# Mutating an antibody Fv against a bacterial ribosome-associated protein

Our target was a bacterial ribosome-associated protein: MEKIIELKDEFIRLDQALKRGDLVQSGGHAKLLIQEGQVLVNGEVEYRRGKKLLAGDRISLNGQELLIK

We began with this Fv, each chain numbered sequentially: VH: EVQLVQSGAEVKKPGASVKVSCKASGYSFTDSAIHWVRQAPGQGLEWIGGINVYFGITKYRQKFQGRVTMTADTSTSTVYMELSSLRSEDTAVYYCARYLFELLPPGGYTMNMVWGQGTLVTVSS VL: DVQVTQSPSSLSASVGDRVTITCRSSQSLEDEDGDISLSWYLHKPGKAPQLLIYEASNRTSGVPDRFSGSGSGTDFTLTISSLQPEDFATYYCMQRLQIKMTFGQGTKVEIK

Co-folded model of the target and the binder:
């Protein structure tokens, strides 16, 4: 199931998007999952919690999907 | 209950290889990475590397690069660590480990680690 | 690479003593969001290591209140307020600012 994250500004950080999409409980939780290589951005593993996401970016964590709009 | 169960002790000669297994249970195997940490006699803890089970992506400490291979078998929920070209200084107890994230309602969390029981690898002439 | 160094390498103490162990890192372990990537572990011979403190100051489940962690930036401290018989062990700090983990060399706490 794909969840939509609407941008308020030019971008949203990866950790913030995961939290806003209810895929993680906190920034620390997001940081751990990102460090473990469990998060993809546009089909590739992302290790930077502060990765700037733009409209059209797709995020995956354990089969759950986010789309940035 | 999250558990990691390792294979039994090994005795090897210098120049040989060893492959230690770590069988996971109590969670979806691909939901967490597995790390390997060792302790040689009289020495501290030393991280060897880790494997992201979902993609099979590995990261190794530089000193082990070229000698260590970590793999995962999703059909048996088992991770393997193979160390080649063994030397006497590789004698150690080898541990597998994973993070455990625990939710604490309302809205809190705590982090822990689950460890295998350890596997003694002895390298001697 | 990020390096961490513990002090002291060993110490002798009696039950009831206050014990303080320090860990210094070669660069700040605090990220831009204020999250600190420093953990403390306890290790006894024949046992698996045990996480005590994560994110510099947070006790994990089941860790007694006598254990506390503090610090920021590059300087961190583990304190045991009143040492118990089960606390004689080797303690390690561990950094994970990025993907790789680095343990300190350890601090052995021995019975006096």
């Amino acid at each position: 199931m794909e969840k939509i994250i609407e941008l308020k500004d030019e971008f949203i950080r990866l950790d913030q998007a995961l939290k806003r999409g209810d895929l993680v409980q906190s920034g620390g939780h997001a940081k751990l999952l990102i460090q473990e290589g469990q998060v993809l951005v546009n089909g590739e593993v992302e290790y930077r919690r502060g990765k700037k996401l733009l409209a059209g970016d797709r995020i995956s964590l354990n089969g759950q999907e986010l789309l940035i709009k | 209950e999250v558990q990691l169960v390792q294979s039994g002790a090994e005795v090897k000669k210098p120049g040989a290889s060893v492959k230690v297994s770590c069988k996971a249970s109590g969670y979806s195997f691909t939901d967490s990475a597995i790390h390997w940490v060792r302790q040689a006699p009289g020495q501290g803890l030393e991280w060897i590397g880790g494997i992201n089970v979902y993609f099979g992506i590995t990261k190794y400490r530089q000193k082990f690069q070229g000698r260590v291979t970590m793999t995962a078998d999703t059909s048996t929920s088992t991770v393997y660590m193979e160390l080649s070209s063994l030397r006497s200084e590789d004698t150690a107890v080898y541990y597998c480990a994973r993070y455990l994230f625990e939710l604490l309602p309302p809205g809190g969390y705590t982090m822990n680690m689950v460890w295998g029981q350890g596997t003694l690898v002895t390298v001697s002439s | 690479d990020v390096q961490v160094t513990q002090s002291p390498s060993s110490l002798s103490a009696s039950v009831g003593d206050r014990v303080t162990i320090t860990c210094r890192s070669s660069q700040s372990l605090e990220d831009e969001d204020g999250d600190i990537s420093l953990s403390w572990y306890l290790h006894k011979p024949g046992k698996a290591p045990q996480l005590l403190i994560y994110e510099a100051s947070n006790r994990t489940s089941g860790v007694p209140d006598r254990f506390s962690g503090s610090g920021s930036g590059t300087d961190f401290t583990l304190t045991i307020s009143s040492l118990q018989p089960e606390d004689f062990a080797t303690y390690y700090c561990m950094q994970r600012l990025q993907i790789k983990m680095t343990f300190g060399q350890g601090t052995k706490v021995e019975i006096k």

Every structure and binding outcome here was computed, not measured.

## Round 1: light-chain R96F

We start with light-chain Arg96, which formed a salt bridge with target Glu36 and a backbone hydrogen bond to Gln35. Phenylalanine here ranked far better and became the reference, the design on which later mutations were built. The pose shifted, the ring lay against both target residues, and the heavy chain gained hydrogen bonds to target Gln38 and Asn62. Perhaps a neutral ring was easier to bury than a charge.

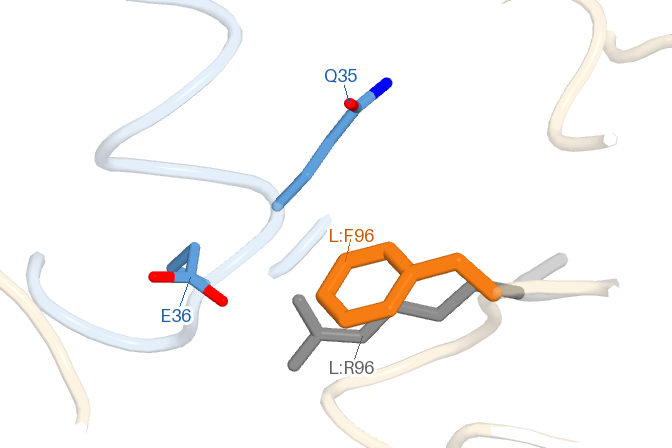
Light-chain R96F beside target Gln35 and Glu36, with the old binder overlaid on the new pose (old side chain gray, new orange, target blue). Throughout, dashed lines are the polar contacts of just the one model drawn; the description keeps to bonds found in a majority of the models.

## Round 2: heavy-chain N52V

Heavy-chain Asn52 hydrogen-bonded to target Gln38 and the Gly37 backbone. Predicted affinity rose with valine, which was carried forward. Valine only grazed target Glu36, Gly37 and Gln38, so its contacts offered little explanation.

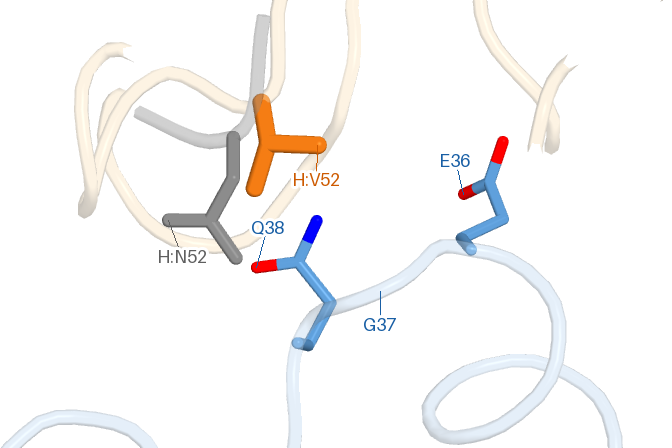
Heavy-chain N52V with target Glu36, Gly37 and Gln38.

## Round 3: heavy-chain F101H

In CDR-H3, heavy-chain Phe101 rested against target Gln25, Gly28 and His29. Histidine ranked about the same, and the reference stood. The new ring still met target His29 and hydrogen-bonded to Gln25 and Ser26, possibly making up for lost packing.

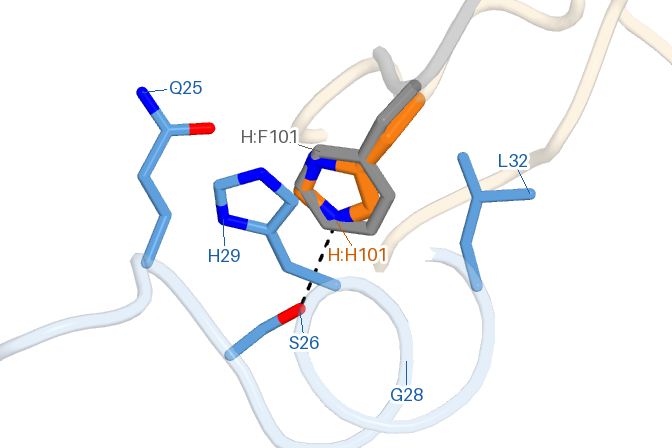
Heavy-chain F101H with target Gln25, Ser26, Gly28 and His29.

## Round 4: heavy-chain Y99H

Heavy-chain Tyr99 lay against Leu32 and Glu36 on the target's helix. Histidine was predicted to weaken binding greatly and was dropped. It made no lasting target contact, and the antibody took a different pose. This suggested that the larger ring helped seat the antibody on the helix.

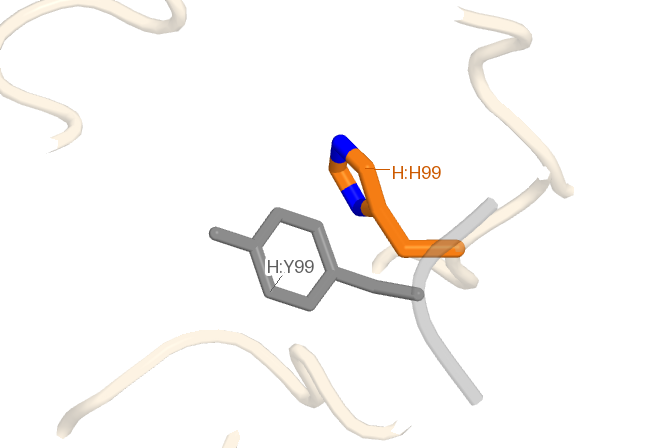
Heavy-chain Y99H, with the old binder overlaid on the new pose.

## Round 5: heavy-chain M111I / light-chain I99G

Next came a pair. Heavy-chain Met111 touched target Leu32, and light-chain Ile99 touched target Tyr47. The double mutant outperformed the reference in silico by a wide margin and replaced it.

Heavy-chain Ile111 kept the contact with target Leu32, while light-chain Gly99 hardly reached target Gln35 and Tyr47. Heavy-chain Ala33 and Ile57 gained packing against target Glu36 and Val45, respectively. Removing bulk may have let the surfaces settle together, but we cannot credit either mutation alone.

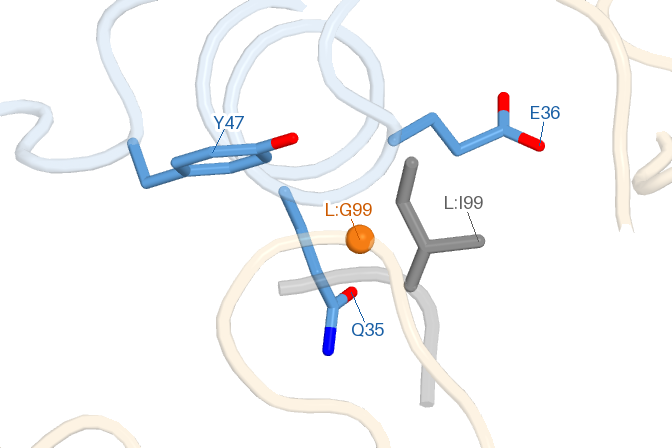
Light-chain I99G with target Gln35, Glu36 and Tyr47.

## Round 6: heavy-chain H35G/F55M

Heavy-chain His35 hydrogen-bonded to target Glu36, and heavy-chain Phe55 covered target Leu40 and Ser60. With glycine and methionine, the design ranked far worse and was set aside. Glycine had no stable target contact, and methionine retained only Leu40. Depriving the target's glutamate of a polar partner may have hurt, although the two effects were not separated.

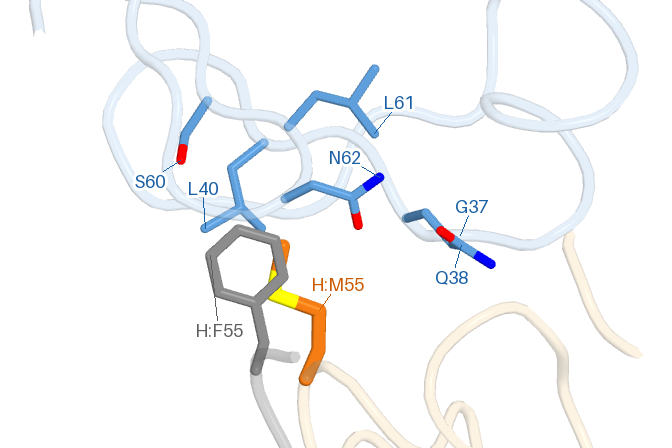
Heavy-chain F55M with target Gln38, Leu40, Ser60 and Asn62.

## Round 7: heavy-chain F55Y / light-chain Q98E

Heavy-chain Phe55, on target Leu40 and Ser60, now changed together with light-chain Gln98, which met target Tyr47 through packing and a backbone hydrogen bond. Predicted affinity held steady, and neither mutation was kept. Tyrosine touched target Leu40 and Asn62 and hydrogen-bonded to Ser60 and the Asn62 backbone, while glutamate preserved the Tyr47 contacts. Heavy-chain Thr30 lost its bond to target Asn62, perhaps offsetting the gains.

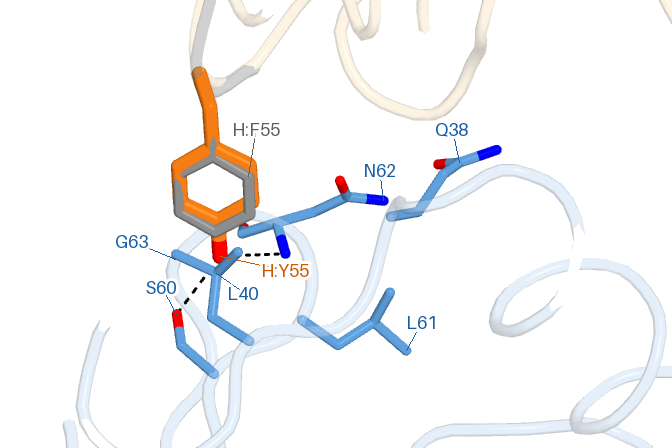
Heavy-chain F55Y with target Leu40, Ser60 and Asn62.

## Round 8: light-chain Q98E

What about changing only light-chain Gln98, beside target Tyr47? Glutamate ranked level with the reference, which stayed. Both the packing and the backbone hydrogen bond survived, and presumably neither needed the side-chain amide.

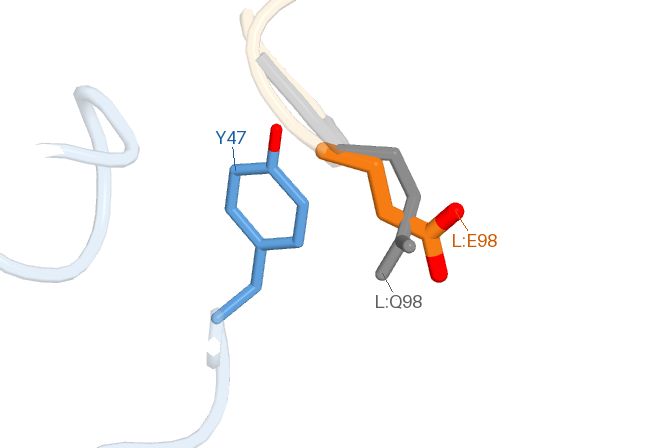
Light-chain Q98E with target Tyr47.

## Round 9: heavy-chain T30I

Heavy-chain Thr30 offered a hydrogen bond to target Asn62. Isoleucine was expected to leave affinity much as it was and was not adopted. It only brushed that asparagine, while heavy-chain Asp31 gained packing there. The hydrogen bond appeared dispensable.

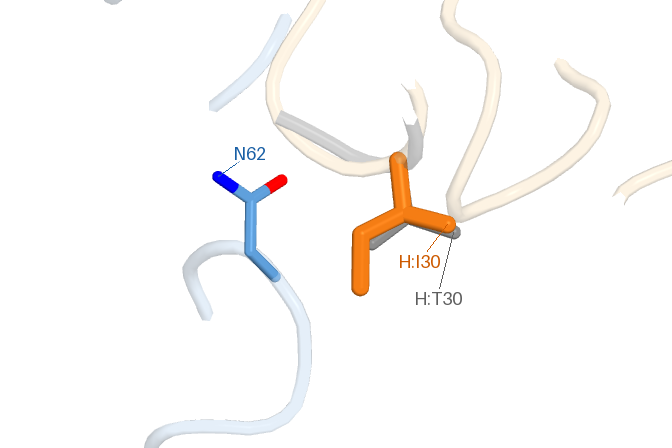
Heavy-chain T30I with target Asn62.

## Round 10: light-chain E55Y/G99L

Light-chain Glu55 formed a salt bridge with target Lys31, and light-chain Gly99 skimmed target Gln35 and Tyr47. The tyrosine and leucine pair underperformed in silico and was discarded. Tyrosine lay against target Lys31 and hydrogen-bonded to Gln35. Leucine pressed on target Glu36, which lost its bond to heavy-chain His35. Crowding by leucine was plausible, but this pair could not establish it.

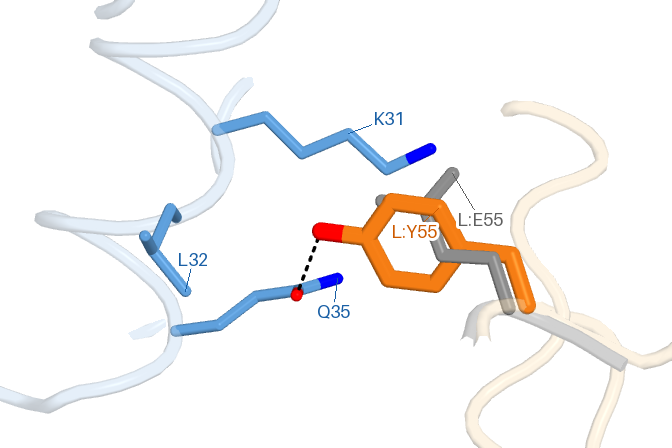
Light-chain E55Y with target Lys31, Leu32 and Gln35.

## Round 11: light-chain G99Y

Light-chain Gly99, just within reach of target Gln35 and Tyr47, was then mutated alone. Predicted affinity fell with tyrosine, so glycine remained. The ring added packing against target Glu36 and Tyr47, while hydrogen bonds to Gln35 and Asn62 disappeared elsewhere. Bulk here probably disturbed the surrounding fit, consistent with the isoleucine and leucine designs.

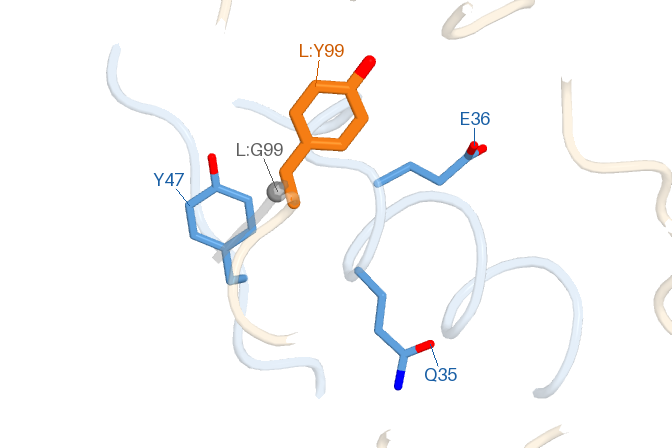
Light-chain G99Y with target Gln35, Glu36 and Tyr47.

## Round 12: light-chain D35M

Light-chain Asp35 made salt bridges with target Lys31 and Arg49. Methionine performed comparably in silico and was not retained. It lay along target Lys31 and Gln35, so nonpolar contact may have compensated for the lost charge pairing.

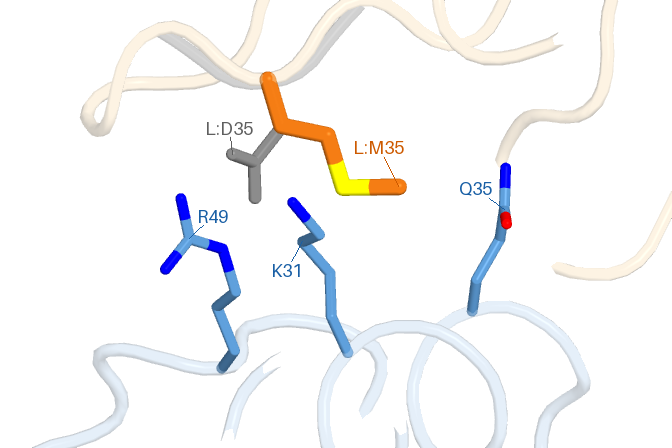
Light-chain D35M with target Lys31, Gln35 and Arg49.

## Round 13: light-chain F96Y

Light-chain Phe96 sat against target Gln35 and Glu36, with a backbone hydrogen bond to the former. Adding a hydroxyl left the ranking essentially unchanged, and phenylalanine stayed. Notice that tyrosine scarcely met target Gln35, which also lost its bond to light-chain Ser37. The earlier gain here may therefore have owed more to replacing arginine than to any particular ring contact.

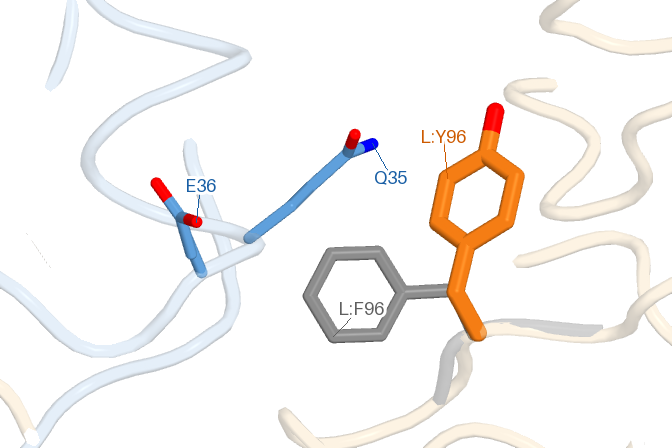
Light-chain F96Y with target Gln35 and Glu36.

## Round 14: light-chain Q98K

Light-chain Gln98, the partner of target Tyr47, next became lysine. Predicted affinity hardly moved, and the reference held. Lysine kept the same packing and backbone hydrogen bond, as glutamate had, so charge seemed unimportant here.

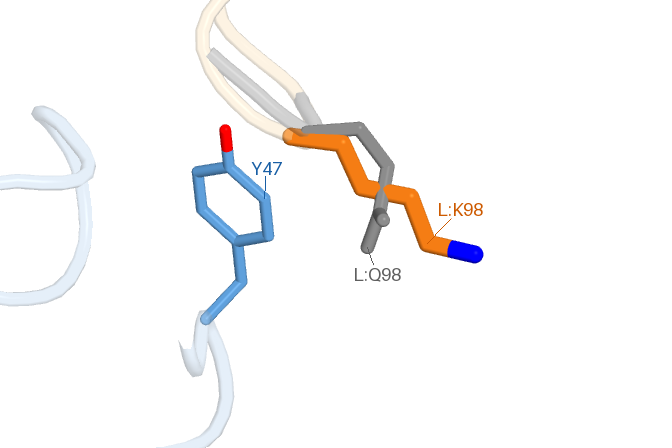
Light-chain Q98K with target Tyr47.

## Round 15: heavy-chain I57T/F101T

Heavy-chain Ile57 touched target Val45, while heavy-chain Phe101 spanned target Gln25, Gly28 and His29. Threonine at both positions was expected to reduce affinity and was rejected. Heavy-chain Thr57 had no persistent target contact, and Thr101 reached only target His29. The smaller, more polar side chains probably covered too little surface, though we cannot divide the cost between them.

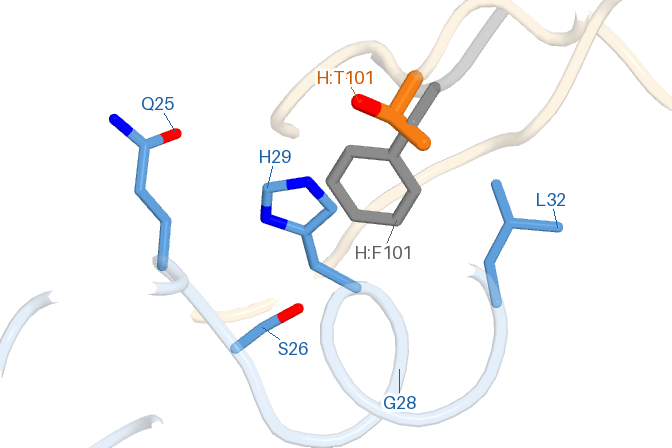
Heavy-chain F101T with target Gln25, Gly28 and His29.

## Round 16: light-chain E55W

Light-chain Glu55, paired with target Lys31, became tryptophan. This variant ranked alongside the reference without replacing it. The indole spread over target Gly28, Lys31 and Leu32 and hydrogen-bonded to Gln35, apparently an even trade for the salt bridge.

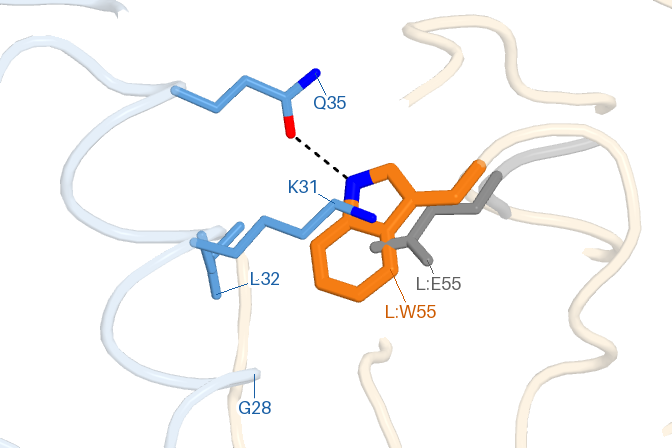
Light-chain E55W with target Gly28, Lys31, Leu32 and Gln35.

## Round 17: heavy-chain Y99F/I111A

Heavy-chain Tyr99 and Ile111 both touched target Leu32, and the tyrosine also met Glu36. Phenylalanine and alanine together were predicted to weaken binding and were not kept. Neither held on to target Leu32. Phenylalanine still met target Glu36, but heavy-chain Ala33 and His35 lost their contacts with it. A looser hold on the helix was the likely cost, with neither mutation isolated.

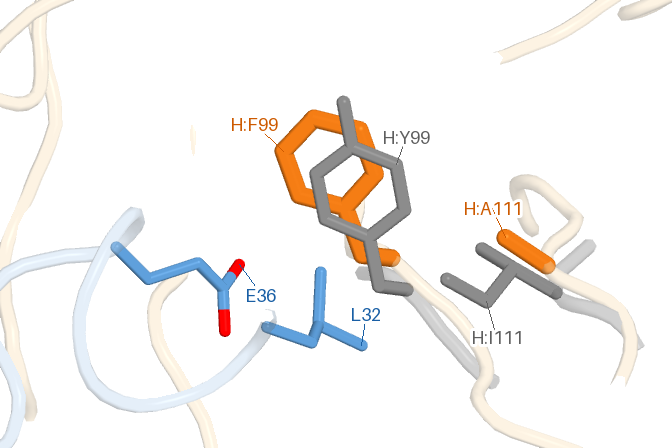
Heavy-chain Y99F/I111A with target Leu32 and Glu36.

## What the predictions favored

The best design was the reference from round 5, carrying heavy-chain N52V/M111I and light-chain R96F/I99G. It ranked far better than the start, and its modelled interface was confident.

Here is its sequence: VH: EVQLVQSGAEVKKPGASVKVSCKASGYSFTDSAIHWVRQAPGQGLEWIGGIVVYFGITKYRQKFQGRVTMTADTSTSTVYMELSSLRSEDTAVYYCARYLFELLPPGGYTINMVWGQGTLVTVSS VL: DVQVTQSPSSLSASVGDRVTITCRSSQSLEDEDGDISLSWYLHKPGKAPQLLIYEASNRTSGVPDRFSGSGSGTDFTLTISSLQPEDFATYYCMQFLQGKMTFGQGTKVEIK

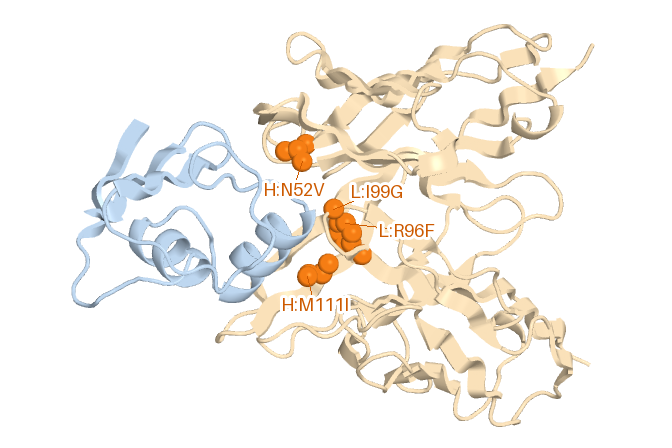
The whole final complex, with the target pale blue, the binder pale orange and side chains that differ from the start as orange spheres.

So what did this target want? The predictions favored a close fit around its helix: heavy-chain Tyr99 and a hydrophobic Ile111 against target Leu32, and heavy-chain His35 as a polar partner for target Glu36. Around that core, they favored rings at heavy-chain 55 and 101, valine at heavy-chain 52 and isoleucine at heavy-chain 57. Several of these preferences rested on paired mutations.

On the light chain, they favored a neutral aromatic at 96 and glycine at 99. Light-chain 35, 55 and 98 tolerated quite different chemistry, and extra hydrogen bonds did not reliably help. The things to avoid were arginine at light-chain 96, bulk at light-chain 99, and shrinking the heavy-chain side chains that held the target's helix.